Scientist: The target is H/ACA ribonucleoprotein complex subunit 2.

Target sequence: MGKSKKEKRESQNLDDTQNSQDSKEVWEQKLKNMNAISKPLASRKLTKKLCKAIKKANGLKQTVKGIREVQKAVRKGGKGLVVFAGDISPIDVYCHMPVTCEEAGLPYCYVPSKEDIGSALGKTCCIIVMVKRHDDYADLYDELATAVSDLPMPL

Starting binder: SLERIHRILRLATAHLVDMMRRRGVSERRTREVRRRLMAYLRRGTRASYHRALDLFRRVMREVEHQ

The two are predicted to dock like this:
Amino acid sequence: MGKSKKEKRESQNLDDTQNSQDSKEVWEQKLKNMNAISKPLASRKLTKKLCKAIKKANGLKQTVKGIREVQKAVRKGGKGLVVFAGDISPIDVYCHMPVTCEEAGLPYCYVPSKEDIGSALGKTCCIIVMVKRHDDYADLYDELATAVSDLPMPL
Amino acid sequence: SLERIHRILRLATAHLVDMMRRRGVSERRTREVRRRLMAYLRRGTRASYHRALDLFRRVMREVEHQ
Repeated sequence: MGKSKKEKRESQNLDDTQNSQDSKEVWEQKLKNMNAISKPLASRKLTKKLCKAIKKANGLKQTVKGIREVQKAVRKGGKGLVVFAGDISPIDVYCHMPVTCEEAGLPYCYVPSKEDIGSALGKTCCIIVMVKRHDDYADLYDELATAVSDLPMPL
Repeated sequence: SLERIHRILRLATAHLVDMMRRRGVSERRTREVRRRLMAYLRRGTRASYHRALDLFRRVMREVEHQ
């Protein structure tokens, strides 16, 4: 059982069972704070992976943060995976950005909490972040971009 | 794609109408705003969707900040 079992158990605890992202109950409380237009919404598991990618990208300076900055980057032909916080009010300040992403062909989705995006960036909160593709996390990025593009959009 | 933009704006319209009613905006004004937004959505062009978005943002700001 030794060292191998202990390392496996600790890794599993850090990854899946008890994470900073949430128990199911905490997740459900965050969903209650979301506005109705925050679609498509990432699942709890996808949100965890997105925050991991945001953190990795931020450490390599491969993120664009904030409404103005993301809008500017997209208008200049920048590419990336765009993650919105779903608990933002008033929505008039950012509601044009999903349309901007659609026109640019960028994958995008919502996660419930601006504080979770903020934590991934080492900030208090963040409304919107664009994650650029980078070789150091390309496989993770490609997995996430596909999963996000496949999220159902309400009719 | 224009189809997905249509879906976004339809959802936004429903949300705005609901919020206007919760905030006590008159039914006359609520129906007028909805009618104008839906007319843009029925046109189905990129330009009309941007006009819908502009109207949405203006009314949303008025309702949230009044």

Colleague: All structures and outcomes here are a structural model's predictions, plausible but never verified by measurement.

Scientist: The first step puts valine in place of the binder's Leu11, in helix 1. True or false: the variant and the starting sequence bind about equally?

Colleague: False; the variant is predicted to bind worse. Leucine rests against the target's Ile37 and Lys39, while valine keeps only Ile37, probably because it is shorter. The start remains the parent sequence, on which changes are made.

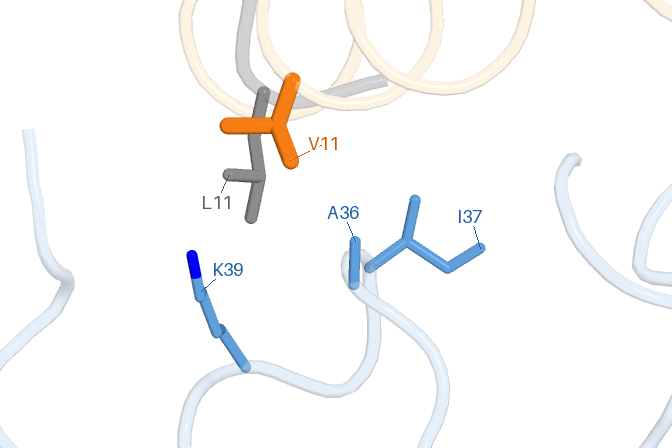
Valine in place of Leu11 near target Ile37 and Lys39, with the old side chain gray, the new one orange and target residues blue. Each close-up shows one of several predicted models, with close polar atoms joined by dashes; only those that persist from model to model count as bonds in the text.

Scientist: What do tyrosine in place of Arg7, histidine in place of Leu11 and tyrosine in place of Leu53 together do to the strength of the complex?

Colleague: They are predicted to weaken it greatly and are dropped. In helix 1, Arg7 originally meets target Met153 and Leu155, and Leu11 meets Ile37 and Lys39. In helix 3, Leu53 covers target Cys95, His96 and Val99. The variant has no reliable placement, and no single change can be blamed.

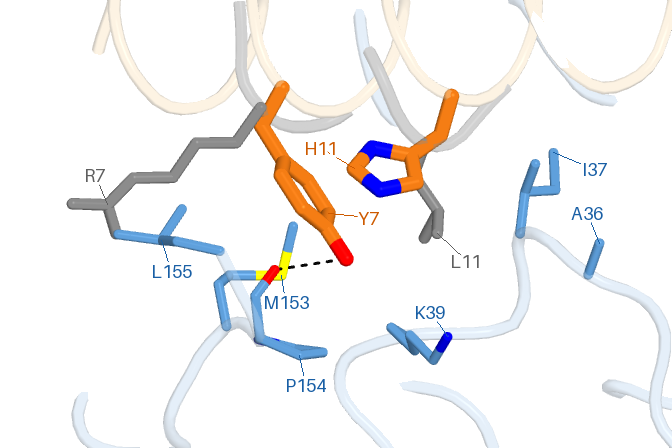
Tyrosine in place of Arg7 and histidine in place of Leu11, with target Ile37, Lys39, Met153 and Leu155.

Scientist: What is the net effect of tyrosine in place of Phe56, in helix 3?

Colleague: A predicted gain in binding, so this becomes the parent sequence. The ring, now bearing a hydroxyl, keeps target Cys95 but loses Ile91, and binder Leu53 loses Cys95. These contacts don't explain the gain.

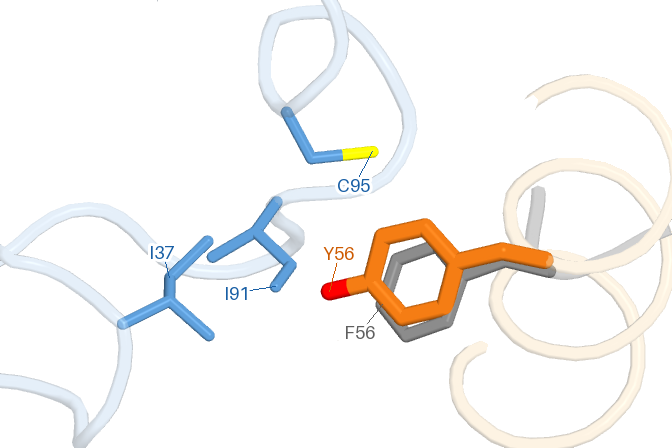
Tyrosine in place of Phe56, with target Ile37, Ile91 and Cys95.

Scientist: Can a variant with tryptophan in place of Tyr40, in helix 2, out-bind the parent sequence?

Colleague: No, a tie is predicted, and Tyr40 stays. Neither aromatic side chain makes lasting contact with the target.

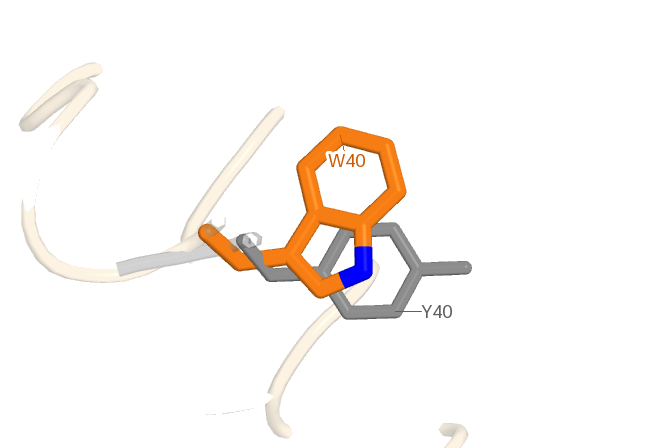
Tryptophan in place of Tyr40, with no target residue near enough to draw.

Scientist: How does glutamate in place of Asp18, in helix 1, change affinity?

Colleague: It is expected to leave it about the same, so Asp18 stays. The longer side chain keeps the negative charge, and neither version steadily engages the target.

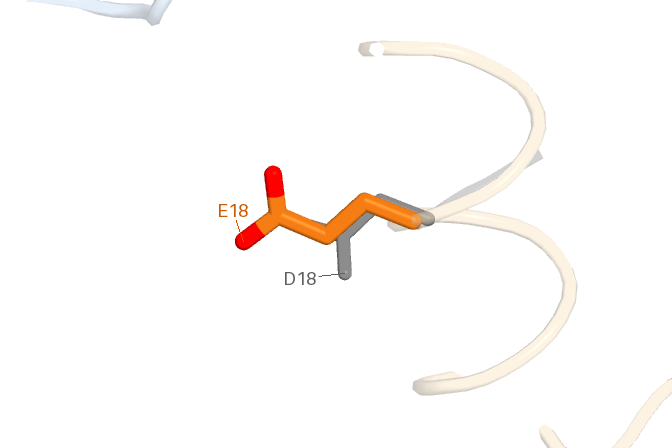
Glutamate in place of Asp18, with no target residue close enough to show.

Scientist: The next step puts lysine in place of Arg57, in helix 3. True or false: it binds about as well as the parent sequence?

Colleague: True, as modelled, and it isn't adopted. Lysine still lies against target Cys95 and His96 and hydrogen-bonds to His96. Arginine's hydrogen bond to the target's Asp92 backbone disappears, as does binder Arg61's salt bridge to Asp92, suggesting that those links are dispensable here.

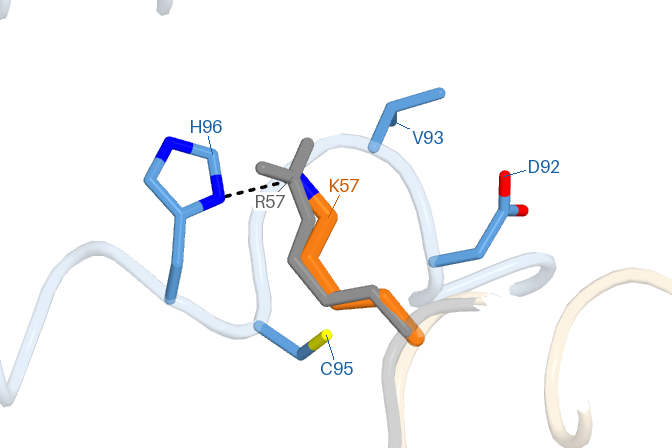
Lysine in place of Arg57, with target Asp92, Cys95 and His96.

Scientist: What does phenylalanine in place of Ile5, in helix 1, do to the strength of the complex?

Colleague: It weakens it sharply in the prediction, so Ile5 stays. Isoleucine fits against target Val99 and Glu102. A bulky ring may not fit there, though the variant's position is too uncertain to tell.

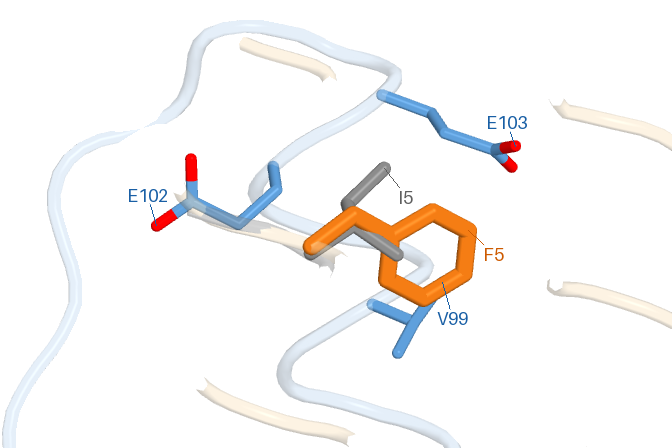
Phenylalanine in place of Ile5, overlaid on the parent sequence's pose, with target Val99, Glu102 and Glu103.

Scientist: What is the net effect of leucine in place of Arg4, in the same helix?

Colleague: A large predicted loss of binding, so Arg4 is retained. Arginine lies along target Glu102 and Met153 and forms a salt bridge with Glu102. The variant can't be placed with confidence, but leucine has no charge to pair with the glutamate, a plausible cause.

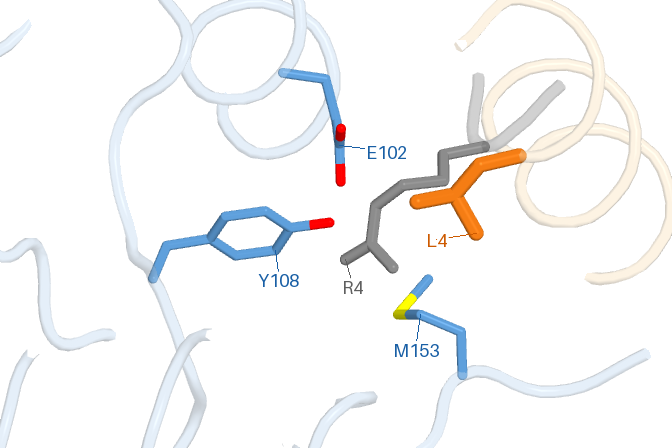
Leucine in place of Arg4, overlaid on the parent sequence's pose, with target Glu102, Tyr108 and Met153.

Scientist: Can a variant with glutamate in place of Arg7 out-bind the parent sequence?

Colleague: No, it is predicted to fall short and is dropped. In this parent sequence, Arg7 only grazes target Met153, Pro154 and Leu155; glutamate grazes the latter two. Such faint contacts explain little, though a negative charge may be unwelcome near the target chain's carboxyl end.

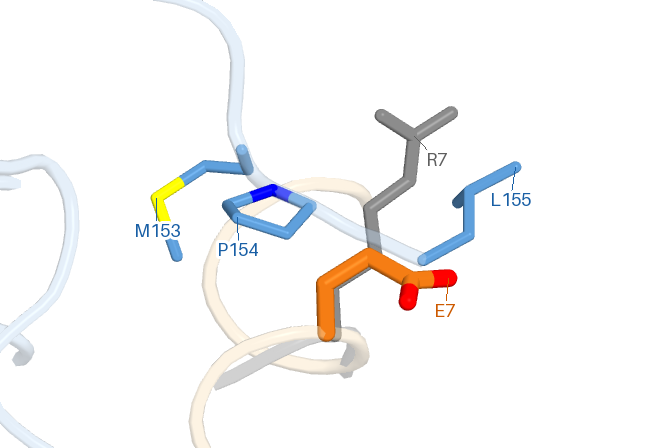
Glutamate in place of Arg7, with target Met153, Pro154 and Leu155.

Scientist: How does affinity change with leucine in place of Arg10, phenylalanine in place of Tyr56 and arginine in place of Glu62?

Colleague: It is expected to rise, and all three enter the parent sequence. In helix 1, Arg10 has no stable partner, whereas Leu10 meets target Leu155, and neighbouring Leu11 adds target Pro154. In helix 3, the restored Phe56 regains target Ile91 alongside Cys95, while neither residue at 62 holds a contact. The added nonpolar packing may explain the gain, but no change is isolated, and tyrosine was favored at 56 when tried alone.

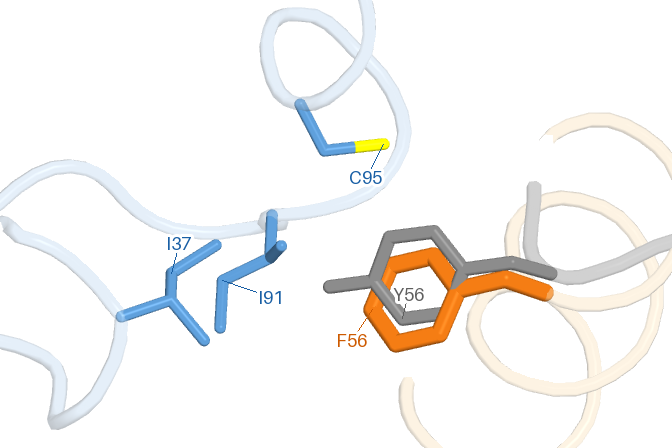
Phenylalanine in place of Tyr56, with target Ile37, Ile91 and Cys95.

Scientist: Now valine in place of Leu9, in helix 1. True or false: this variant and the parent sequence bind about equally?

Colleague: False; its computed binding is worse, so Leu9 stays. Leucine brushes target Val99, and valine loses that touch, although binder Ile8 gains packing with Val99 and binder Arg46 with target Glu103. The contacts give no clear explanation; valine's lower tendency to form helices may contribute.

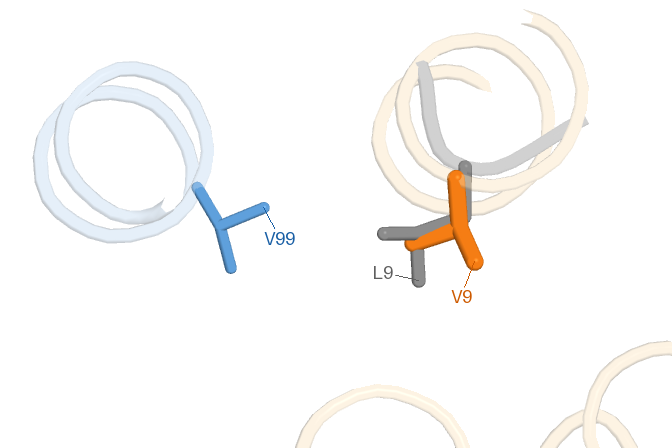
Valine in place of Leu9, with target Val99.

Scientist: What do arginine in place of Leu10, glutamine in place of Leu11 and glutamate in place of Arg43 do to the strength of the complex?

Colleague: They weaken the modelled complex, and none is kept. Arg10 only skims target Leu155. Gln11 trades leucine's packing on target Ile37, Lys39 and Pro154 for contact with Leu155 and a hydrogen bond to Pro154's backbone. Position 43, in helix 2, has no steady partner either way. Binder Arg7 gains target Met153, but binder Ile8 loses it, and Phe56 loses target Ile91. Reduced nonpolar packing is a likely cause, though the changes can't be separated.

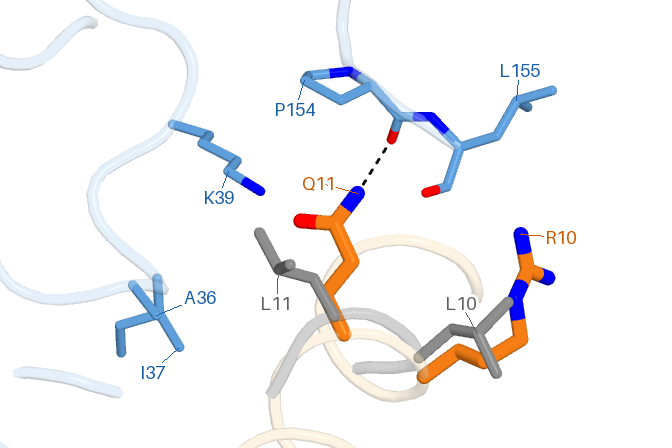
Glutamine in place of Leu11 and arginine in place of Leu10, with target Ile37, Lys39, Pro154 and Leu155.

Scientist: What is the net effect of tyrosine in place of Ala12, in helix 1?

Colleague: A net gain in predicted binding, and Tyr12 joins the parent sequence. Alanine scarcely reaches target Ile37. Tyrosine presses against Ile37 and Cys95 and hydrogen-bonds to the Cys95 backbone, so its ring seems to fill spare room while its hydroxyl finds a partner.

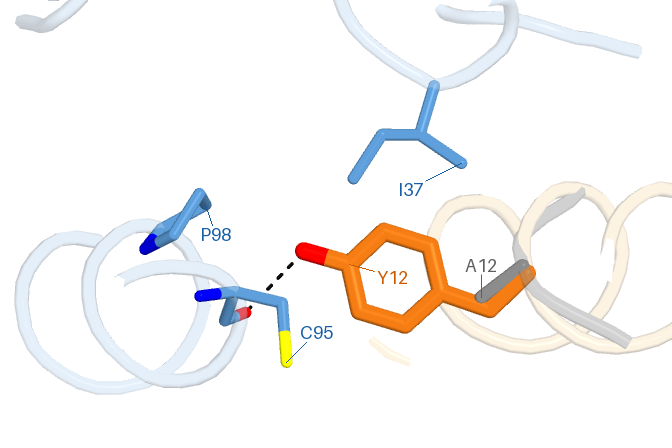
Tyrosine in place of Ala12, with target Ile37, Cys95 and Pro98.

Scientist: Can a variant with histidine in place of Arg46, in helix 3, out-bind the parent sequence?

Colleague: No, the prediction is a tie, and Arg46 stays. Its salt bridge with target Glu103 gives way to a glancing contact from the mostly uncharged histidine, so that bridge apparently adds little.

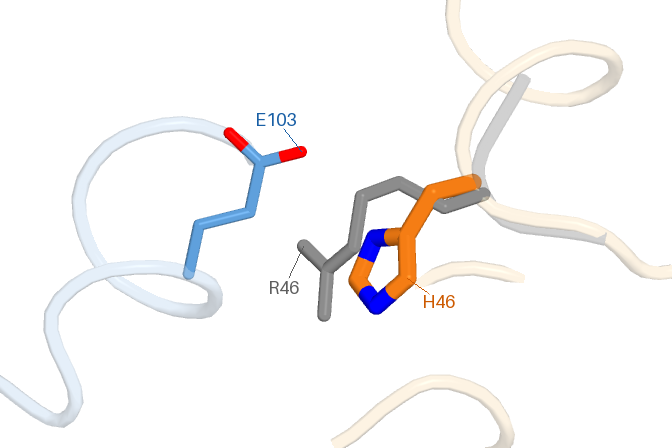
Histidine in place of Arg46, with target Glu103.

Scientist: How does isoleucine in place of Leu11 change affinity?

Colleague: Predicted affinity is about the same, so Leu11 remains. Isoleucine loses target Pro154, and binder Arg4 loses target Met153. Unlike valine earlier, however, isoleucine reaches both Ile37 and Lys39 on the target, which may be why it is tolerated.

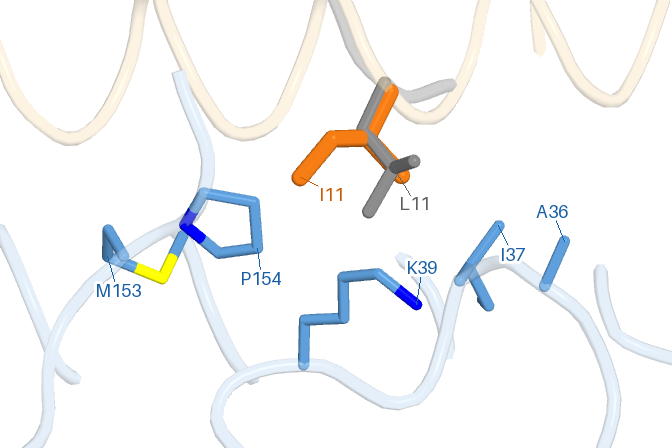
Isoleucine in place of Leu11, with target Ile37, Lys39, Met153 and Pro154.

Scientist: Take methionine in place of Arg57. True or false: it binds about as well as the parent sequence?

Colleague: True, by prediction, and Arg57 stays. Methionine makes neither hydrogen bond, to target Asp92 or His96, but still lies against Cys95 and His96, while binder His65 gains target Pro90. Together with the lysine step, this suggests that a long side chain's packing matters more here than charge.

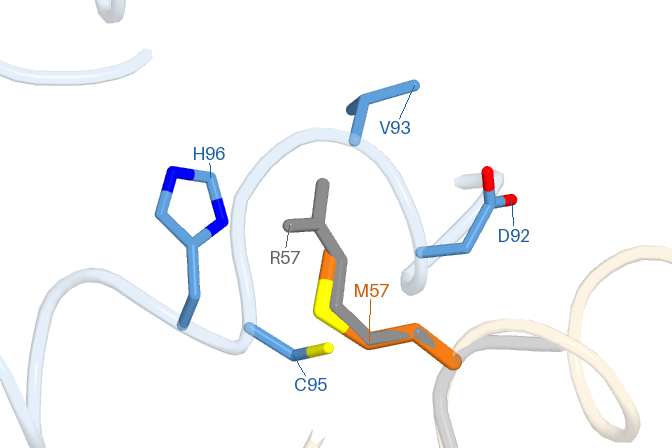
Methionine in place of Arg57, with target Asp92, Cys95 and His96.

Scientist: Which design is best overall?

Colleague: The one carrying leucine in place of Arg10, tyrosine in place of Ala12 and arginine in place of Glu62, with position 56 back at phenylalanine. It is predicted to bind far better than the start, with a confidently modelled interface.

Final binder: SLERIHRILLLYTAHLVDMMRRRGVSERRTREVRRRLMAYLRRGTRASYHRALDLFRRVMRRVEHQ

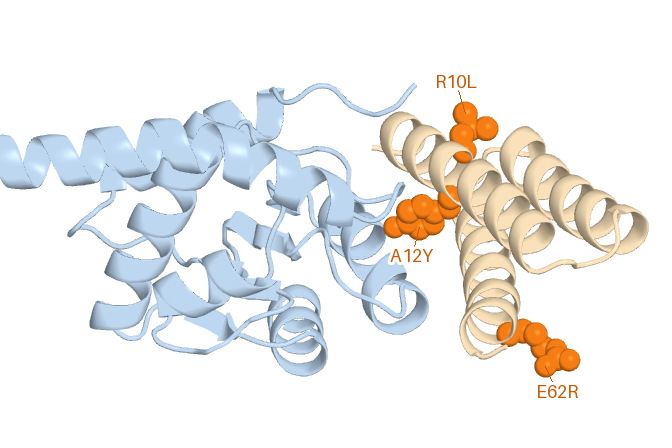
The final complex, with the target pale blue, the binder pale orange and side chains that differ from the start as orange spheres.

Scientist: So what does this target want from a binder?

Colleague: In helix 1, the predictions favor arginine at 4 to pair with target Glu102, isoleucine at 5 against Val99, leucine or isoleucine at 11 spanning Ile37 and Lys39, and tyrosine at 12 reaching Ile37 and Cys95. Leucine is preferred to valine at 9, while Leu10 has support only from combined changes.

In helix 3, Leu53, Phe56 and Arg57 cover the target's Ile91, Cys95, His96 and Val99. The predictions accept phenylalanine or tyrosine at 56 and a long side chain, charged or not, at 57, and the salt bridge from 46 appears optional. They disfavor leucine at 4, a bulky ring at 5, an acid at 7 and shortening to valine at 9 or 11.